Point mutations in a minibinder against a SpoVT-AbrB domain-containing protein

The target was a SpoVT-AbrB domain-containing protein from Bacillaceae, possibly represented by a single domain. The site spanned helices, strands and loops.

Target sequence: MPFEPLQLARQSGKSLTIDKQHRIRLSATMRQELALTTFTPVVISVDVENKRVGVVKQELAKIPNASVVRPDKRGYLGVAAGKLVVSKLALADADLPLKFEYVGKIDEGSVFWHSFQLVRDVR

Starting minibinder, 82 residues: SKEAIAAGLTPEERRLFYHFIEVAENNPGQYSRKYRAANPSDEEFERFSQIMYQYLAPQEGPLTDEEEARDWRRQLNGLPPQ

Predicted structure:
């Protein structure tokens, strides 16, 4: 019986990560699905109760005075936002890196948030 | 390429695509504002974003999924990013 290579499902490519330097990054597949470039500012939100991170393009949210982040050329959304997410979720530096799995769009407050669920298994 | 992308567009989309590429190359922060002034629906804005992504993303050089997986594994093993 020939060896069968494992196909790891978490490589579906739809994720958001926070690395040890607190940089938030959307996976390449997710950036492609959302059509994010350096010209696409986003708003980031946190659902503390469900441990989810929400992302939406600024132009689609129309939230007055919302702080926005702009992806860099490599797809990073910045350190300040990453530190705030970790703090709001009551996590510590020892918990980094973190991975959040895409779970779809969620309509809240007339905004369709692209939602990313915290993954407890970081294999 | 611009030509490959344009071939898949309607004539109206193609005209807008070339117009906004010209604006983006000369004034990179302005093409979204001009599009927003036309008051597009959310669906129209998403379609415009997809078209512009196809043009801009290859020039920006984002990490591939394979590169991201390698960086992730390095971080799990306590190594610095590449």
């Amino acid at each position: 019986m020939p060896f069968e290579p494992l196909q790891l499902a978490r490589q579906s490519g739809k994720s958001l990560t926070i690395d040890k330097q607190h940089r938030i990054r959307l996976s390449a597949t997710m950036r492609q699905e959302l059509a994010l470039t350096t010209f696409t500012p986003v708003v980031i939100s946190v659902d503390v109760e469900n441990k989810r991170v929400g992302v939406v393009k600024q132009e689609l949210a129309k939230i007055p005075n919302a702080s926005v982040v702009r992806p860099d050329k490599r797809g990073y959304l910045g350190v300040a936002a990453g530190k705030l997410v970790v703090s709001k979720l009551a996590l510590a530096d020892a918990d980094l890196p973190l991975k959040f799995e895409y779970v779809g769009k969620i309509d809240e407050g007339s905004v369709f948030w692209h939602s990313f669920q915290l993954v407890r298994d970081v294999r | 390429s611009k030509e490959a992308i344009a071939a898949g567009l309607t004539p109206e989309e193609r005209r807008l695509f070339y117009h906004f590429i010209e604006v983006a190359e000369n004034n990179p922060g302005q093409y979204s504002r001009k599009y927003r002034a036309a008051n597009p629906s959310d669906e129209e804005f998403e379609r415009f974003s997809q078209i512009m992504y196809q043009y801009l993303a290859p020039q920006e050089g984002p990490l591939t999924d394979e590169e991201e997986a390698r960086d992730w594994r390095r971080q799990l093993n306590g190594l610095p990013p590449q």

All structures were computer models, and effects on binding were predicted from them rather than measured. Each mutant was built on and compared with the running best, initially the starting design. Residues belong to the binder unless marked as the target's.

1. Y31F, F45L and E60D altered helix 3, helix 4 and a loop of the starting design, whose contacts could not be reliably assigned. The mutant was a poorer predicted binder and was dropped. It also lacked a dependable placement, so contacts could not explain the decline.

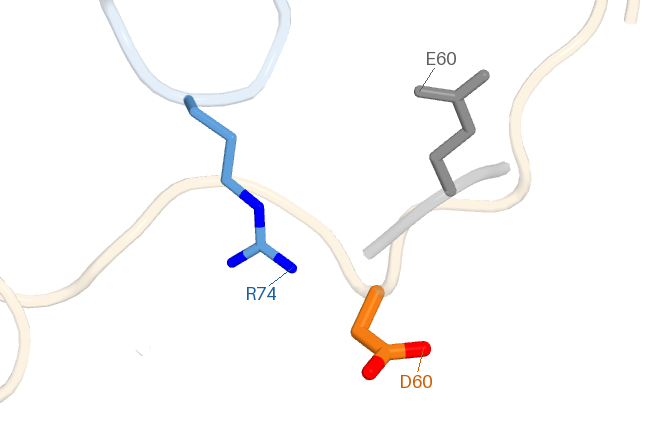
E60D near target R74, with the old binder overlaid on the new pose, the old side chain gray, the new orange and the target blue. Dashes in these pictures mark polar contacts in a single prediction; the text goes by what most predictions agree on, which may be fewer bonds.

2. F48M in helix 4 and W72F in helix 5 likewise replaced residues with no assignable partners. Predicted affinity rose, and this became the running best. The binder now adopted a defined pose, with F72 against target T17, P97, L98, K99 and V122, while M48 made no consistent contact. Phenylalanine may suit this partly hydrophobic patch, although neither mutation was tested alone.

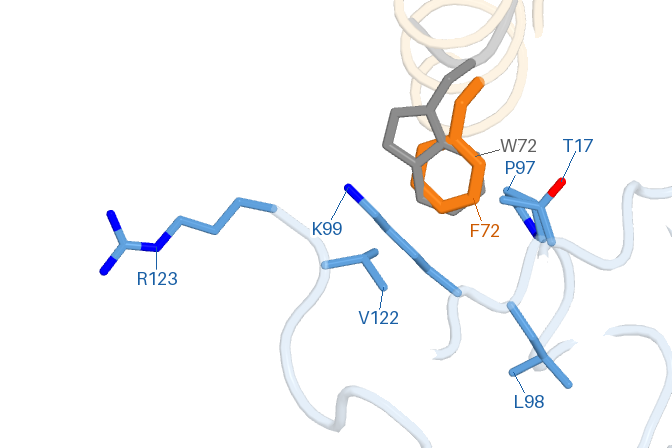
W72F with target T17, P97, L98, K99 and V122.

3. P28I, G29E and E46L came next. P28 had rested on target F39, G29 had grazed target R70, and E46 had formed a salt bridge with target K57 while touching target L60. Computed binding went down sharply, and the mutant was rejected. No reliable pose remained, possibly reflecting the lost charge pair or a reshaped helix 3.

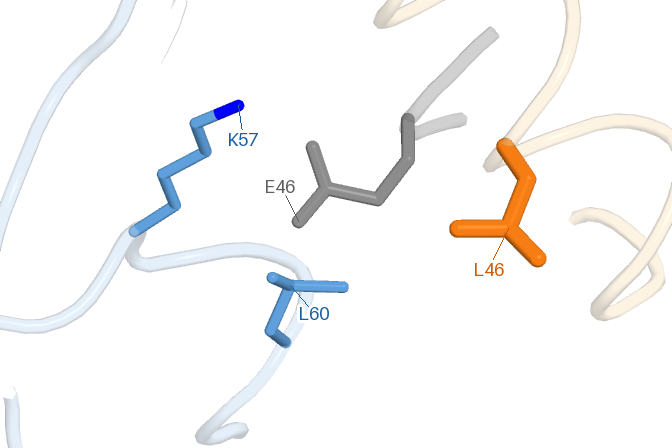
E46L overlaid on the earlier pose, with target K57 and L60.

4. R36M, L56V and F72H changed residues that had, respectively, paired with target E59, touched target T37 and F39, and covered the patch around target P97. The mutant was inferior by the score and was set aside. M36 and V56 kept their neighbors, but the salt bridge vanished and H72 held no stable contact. Histidine may be too small and polar for that patch.

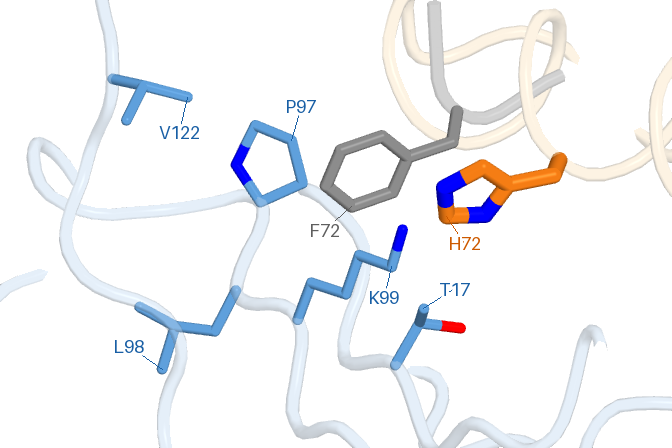
F72H with target T17, P97, L98, K99 and V122.

5. A24L enlarged a residue at the edge of target F39, and D65S shortened one hydrogen-bonded to target T29 and the backbone of target A28 and T29. Predicted affinity fell steeply, and neither mutation was kept. The binder could not be placed reliably. Serine may not reproduce the carboxylate's bonds, or leucine may crowd the interface.

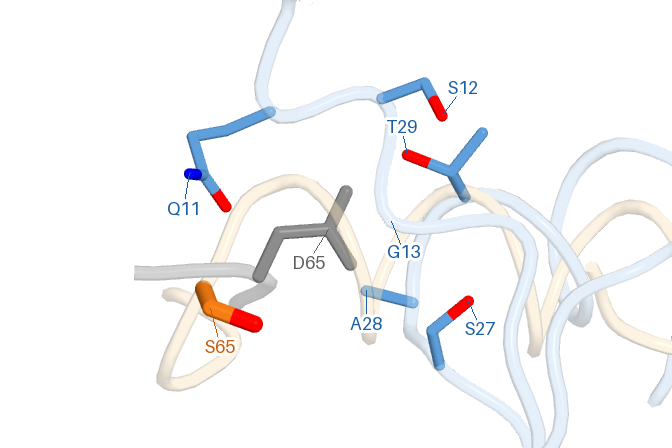
D65S overlaid on the earlier pose, with target S27, A28 and T29.

6. E68Q and L76P replaced a glutamate salt-bridged to target R25 and R31 and a leucine lying against target P97 and V122. The result was a far poorer predicted binder and was discarded. Its pose was uncertain, plausibly because glutamine lacks the charge and proline disrupts helices.

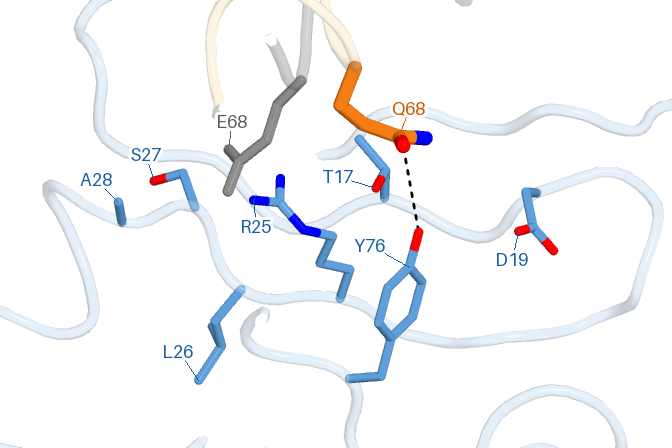
E68Q with target R25, S27 and A28.

7. S32N, G61A and P62M were combined. S32 had touched target P41, while both loop residues had only brushed target K73 and R74, with P62 also near target R31. Computed binding went up, and all three were carried forward. N32 and A61 kept similar contacts, whereas M62 settled against target R31 and R74. Flexible methionine may fit along the arginines' aliphatic stems, though its contribution was not isolated.

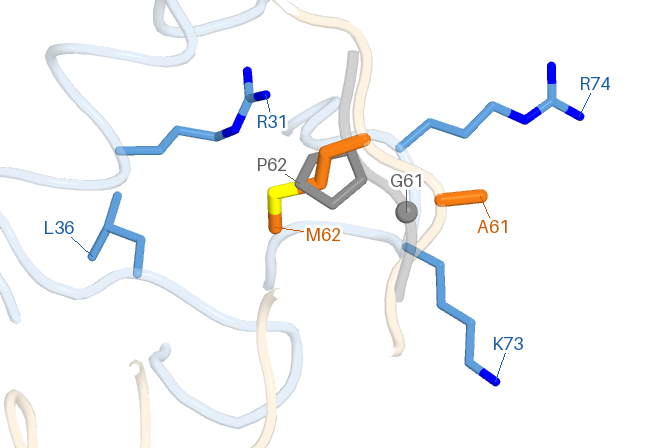
P62M and G61A with target R31, L36, K73 and R74.

8. A24F and P28G changed two neighbors of target F39, and D65G removed the side chain bonded to target A28 and T29. The mutant was expected to be a much weaker binder and was dropped. It had no dependable pose; lost hydrogen bonds, added bulk or helices loosened by glycine could each be responsible.

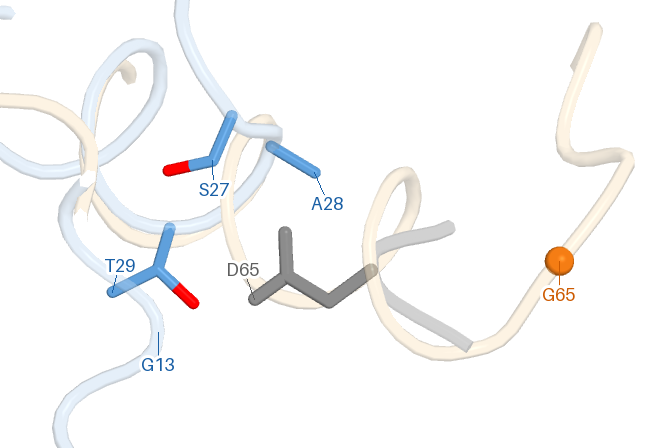
D65G overlaid on the earlier pose, with target S27, A28 and T29.

9. R36Y, F45L and F72W followed. R36 had bonded to target Q58 and E59, F45 had lain against target K57, E59 and L60, and F72 had covered the target P97 patch. Predicted affinity fell markedly, leaving the running best unchanged. Y36 only grazed target E59 and L45 lost target K57, while W72 kept the same partners. The cost may therefore lie near target E59, though a poorer tryptophan fit remained possible.

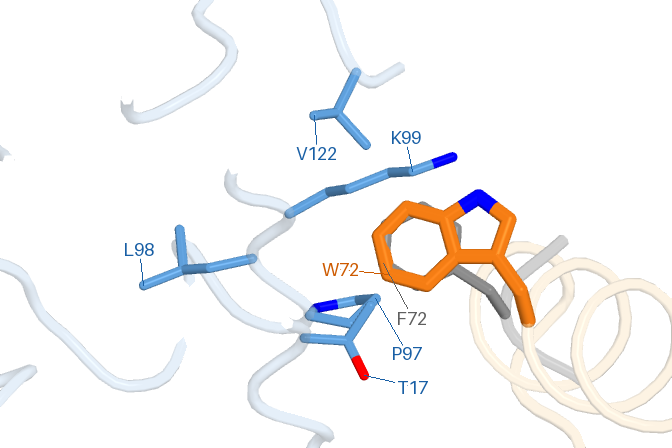
F72W with target T17, P97, L98, K99 and V122.

10. Y35L, A61G and A69E altered residues with no consistent contacts, apart from A61 lightly touching target K73 and R74. Superior by the score, this mutant became the running best. E69 formed a salt bridge with target K99, the restored G61 made a backbone hydrogen bond to target R74, and L35 remained unengaged. Either new bond may have helped, despite R73 now lying near the like-charged target K99.

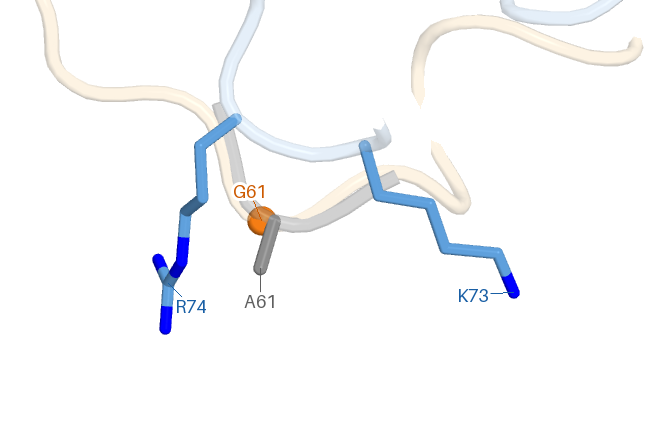
A61G with target K73 and R74.

11. T64W enlarged a loop residue skimming target A28, and E68N neutralized the partner of target R25 and R31. Computed binding went down greatly, and both were rejected. No trustworthy pose emerged. As with E68Q, the missing charge was a plausible cause, although tryptophan's bulk may have contributed.

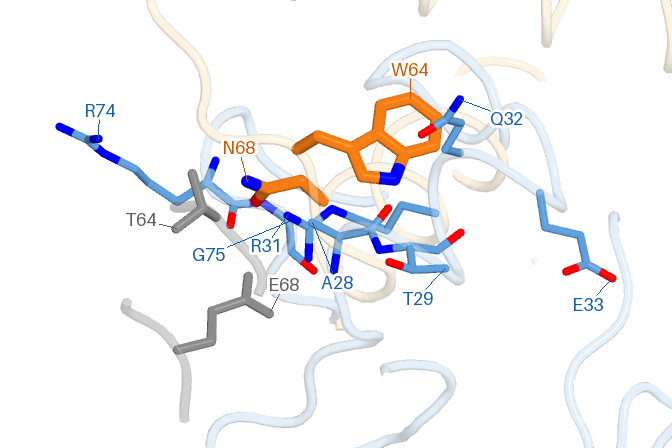
E68N and T64W overlaid on the earlier pose, with target A28, R31 and Q32.

12. Y53D, E60Y and L63A were made together. Y53 had covered target Q32, A35, L36 and T37, E60 had bonded to the target T38 backbone, and L63 had brushed target R25, A28 and R31. The mutant was far inferior by the score and was not kept. Its placement was unresolved, perhaps because a small, charged aspartate cannot replace broad aromatic packing.

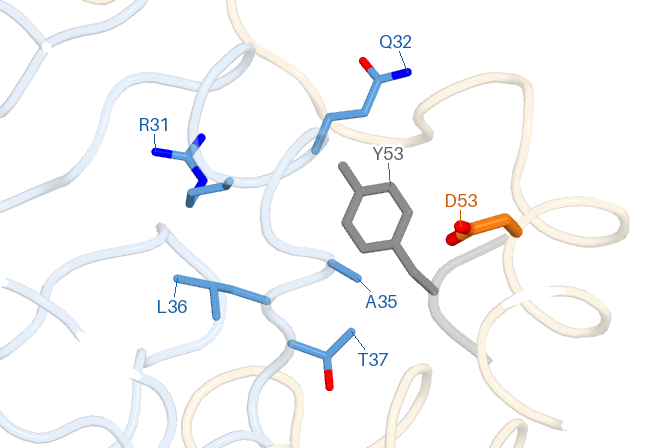
Y53D overlaid on the earlier pose, with target Q32, A35, L36 and T37.

13. R36K, F45R and M62W replaced the salt-bridge partner of target E59, the ring against target K57, E59 and L60, and a methionine now only grazing target R31, K73 and R74. This was a much poorer predicted binder and was discarded. K36 disengaged, R45 paired with target E59 alone, and D42 lost target L60 and K62. These losses apparently outweighed W62's closer packing against target R31, R74 and G75.

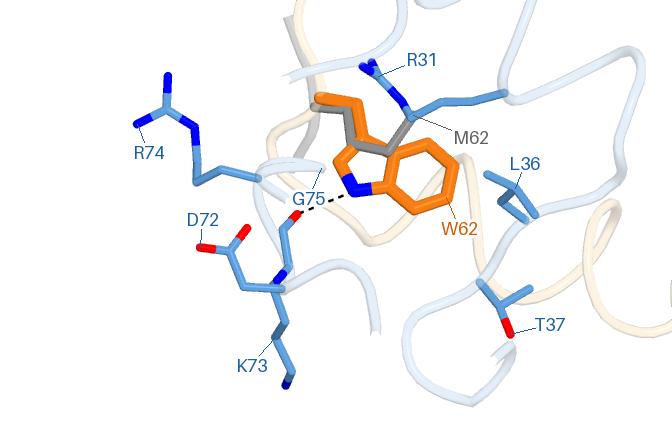
M62W with target R31, K73, R74 and G75.

14. E60Q changed a residue bonded to the target T38 backbone, and Q75M one that touched target D19, K20 and P97 and bonded to the target K20 backbone. Predicted affinity fell, so the running best stood. Q60 engaged target T38 more fully, but M75 lost its partners and E69 its salt bridge. Glutamine's amide at position 75 may help seat helix 5.

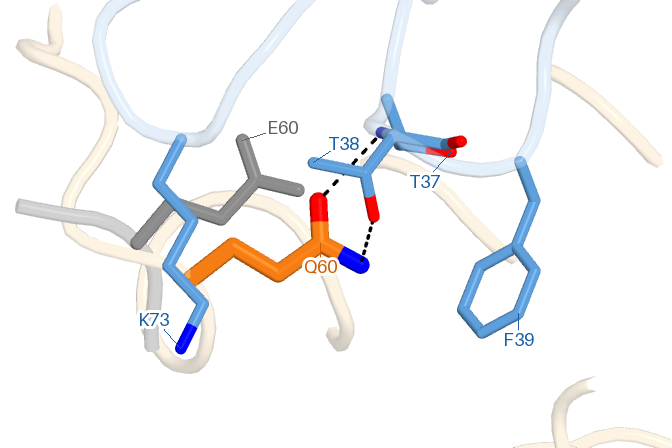
E60Q with target T37, T38, F39 and K73.

15. Y31R and L56R placed charges where both residues had rested on target F39, and E69Q neutralized the partner of target K99. The mutant was expected to be a far weaker binder and was rejected. It had no reliable pose, possibly because arginines substitute poorly for hydrophobic packing around that ring.

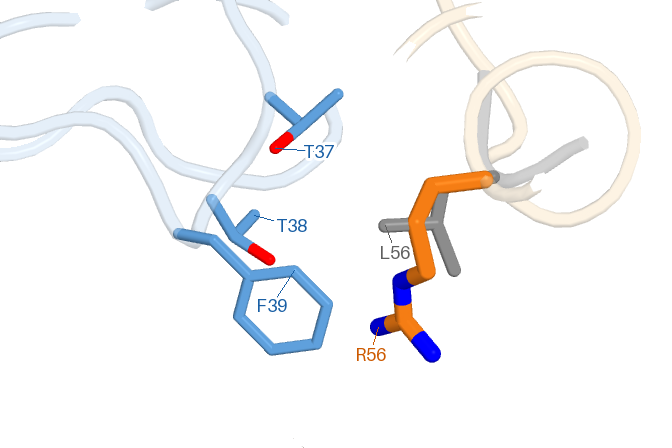
L56R with target T37, T38 and F39.

16. T64W and P81W enlarged loop residues that had only skimmed target A28 and R23, respectively. Computed binding went down steeply, and neither was retained. The pose became uncertain, which such light contacts did not explain. Mutant 11 shared T64W, suggesting that bulk there may be poorly tolerated.

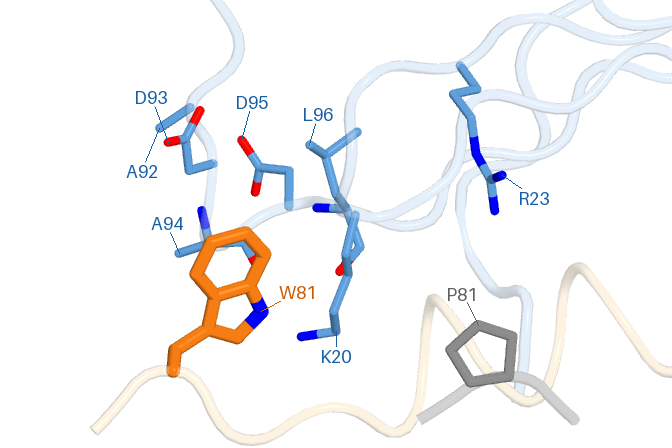
P81W overlaid on the earlier pose, with target K20, R23 and D95.

17. D65F and E68R replaced the carboxylates that engaged target A28 and T29 and target R25 and R31. Predicted affinity fell sharply, and the mutant was dropped. The binder shifted: F65 had no lasting contact, R68 hydrogen-bonded to target Q32, and F72 lost target T17 and P97. Lost hydrogen bonds and repulsion from the target arginines probably displaced helix 5.

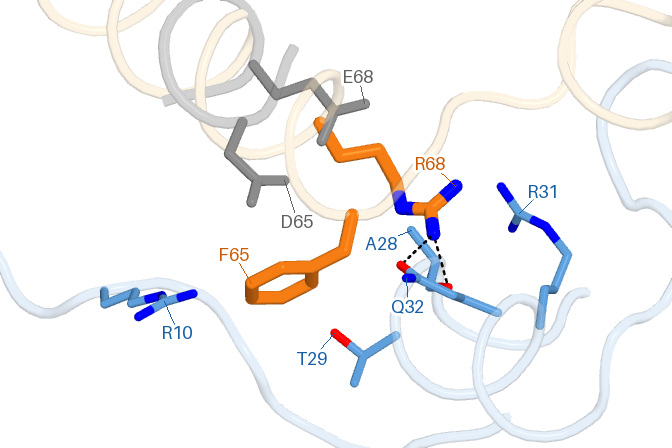
E68R and D65F near target A28, T29, R31 and Q32, with the old binder overlaid on the new pose.

18. Y53K, D65K and Q75Y altered the ring against target Q32 and A35 to T37, the aspartate bonded to target A28 and T29, and the glutamine bonded to target K20. The mutant was far inferior by the score and was discarded. It could not be placed with confidence, plausibly because three separate attachment points had changed at once.

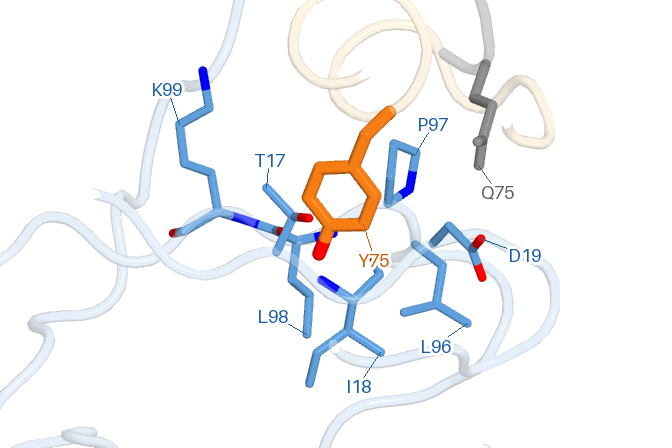
Q75Y overlaid on the earlier pose, with target T17, D19 and P97.

The best design overall was mutant 10, a far better predicted binder than the start. It carried S32N, Y35L, F48M, P62M, A69E and W72F, and its interface was modelled with confidence.

Final sequence: SKEAIAAGLTPEERRLFYHFIEVAENNPGQYNRKLRAANPSDEEFERMSQIMYQYLAPQEGMLTDEEEERDFRRQLNGLPPQ

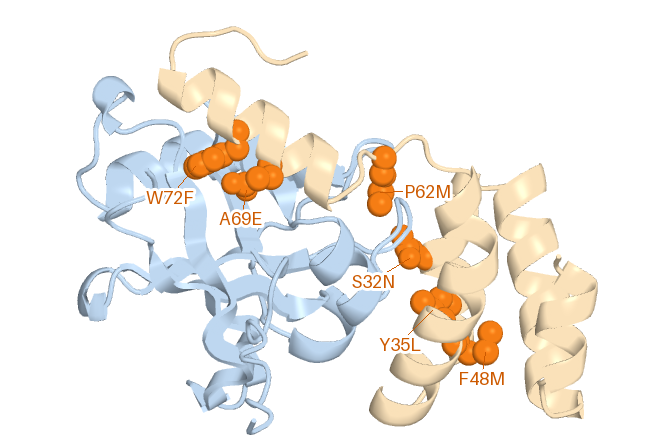
The final complex, with the target pale blue, the binder pale orange and side chains that differ from the start as orange spheres.

The predictions favored an acidic face on helix 5, with D65 hydrogen-bonding to target A28 and T29, E68 pairing with target R25 and R31, and E69 with target K99. Further along, they favored phenylalanine at 72 and leucine at 76 against target P97 and V122, and a hydrogen-bonding glutamine at 75. Elsewhere, the preferred design surrounded target F39 with uncharged A24, P28, Y31 and L56, set aromatic F45 and Y53 against target L60 and L36, respectively, and paired R36 with target E59 and E46 with target K57. Disfavored changes included neutralizing or reversing the helix 5 acids, putting charges at packing positions, introducing proline at 76 and placing tryptophan at 64. Because every mutant combined mutations, these preferences for individual positions remain inferences.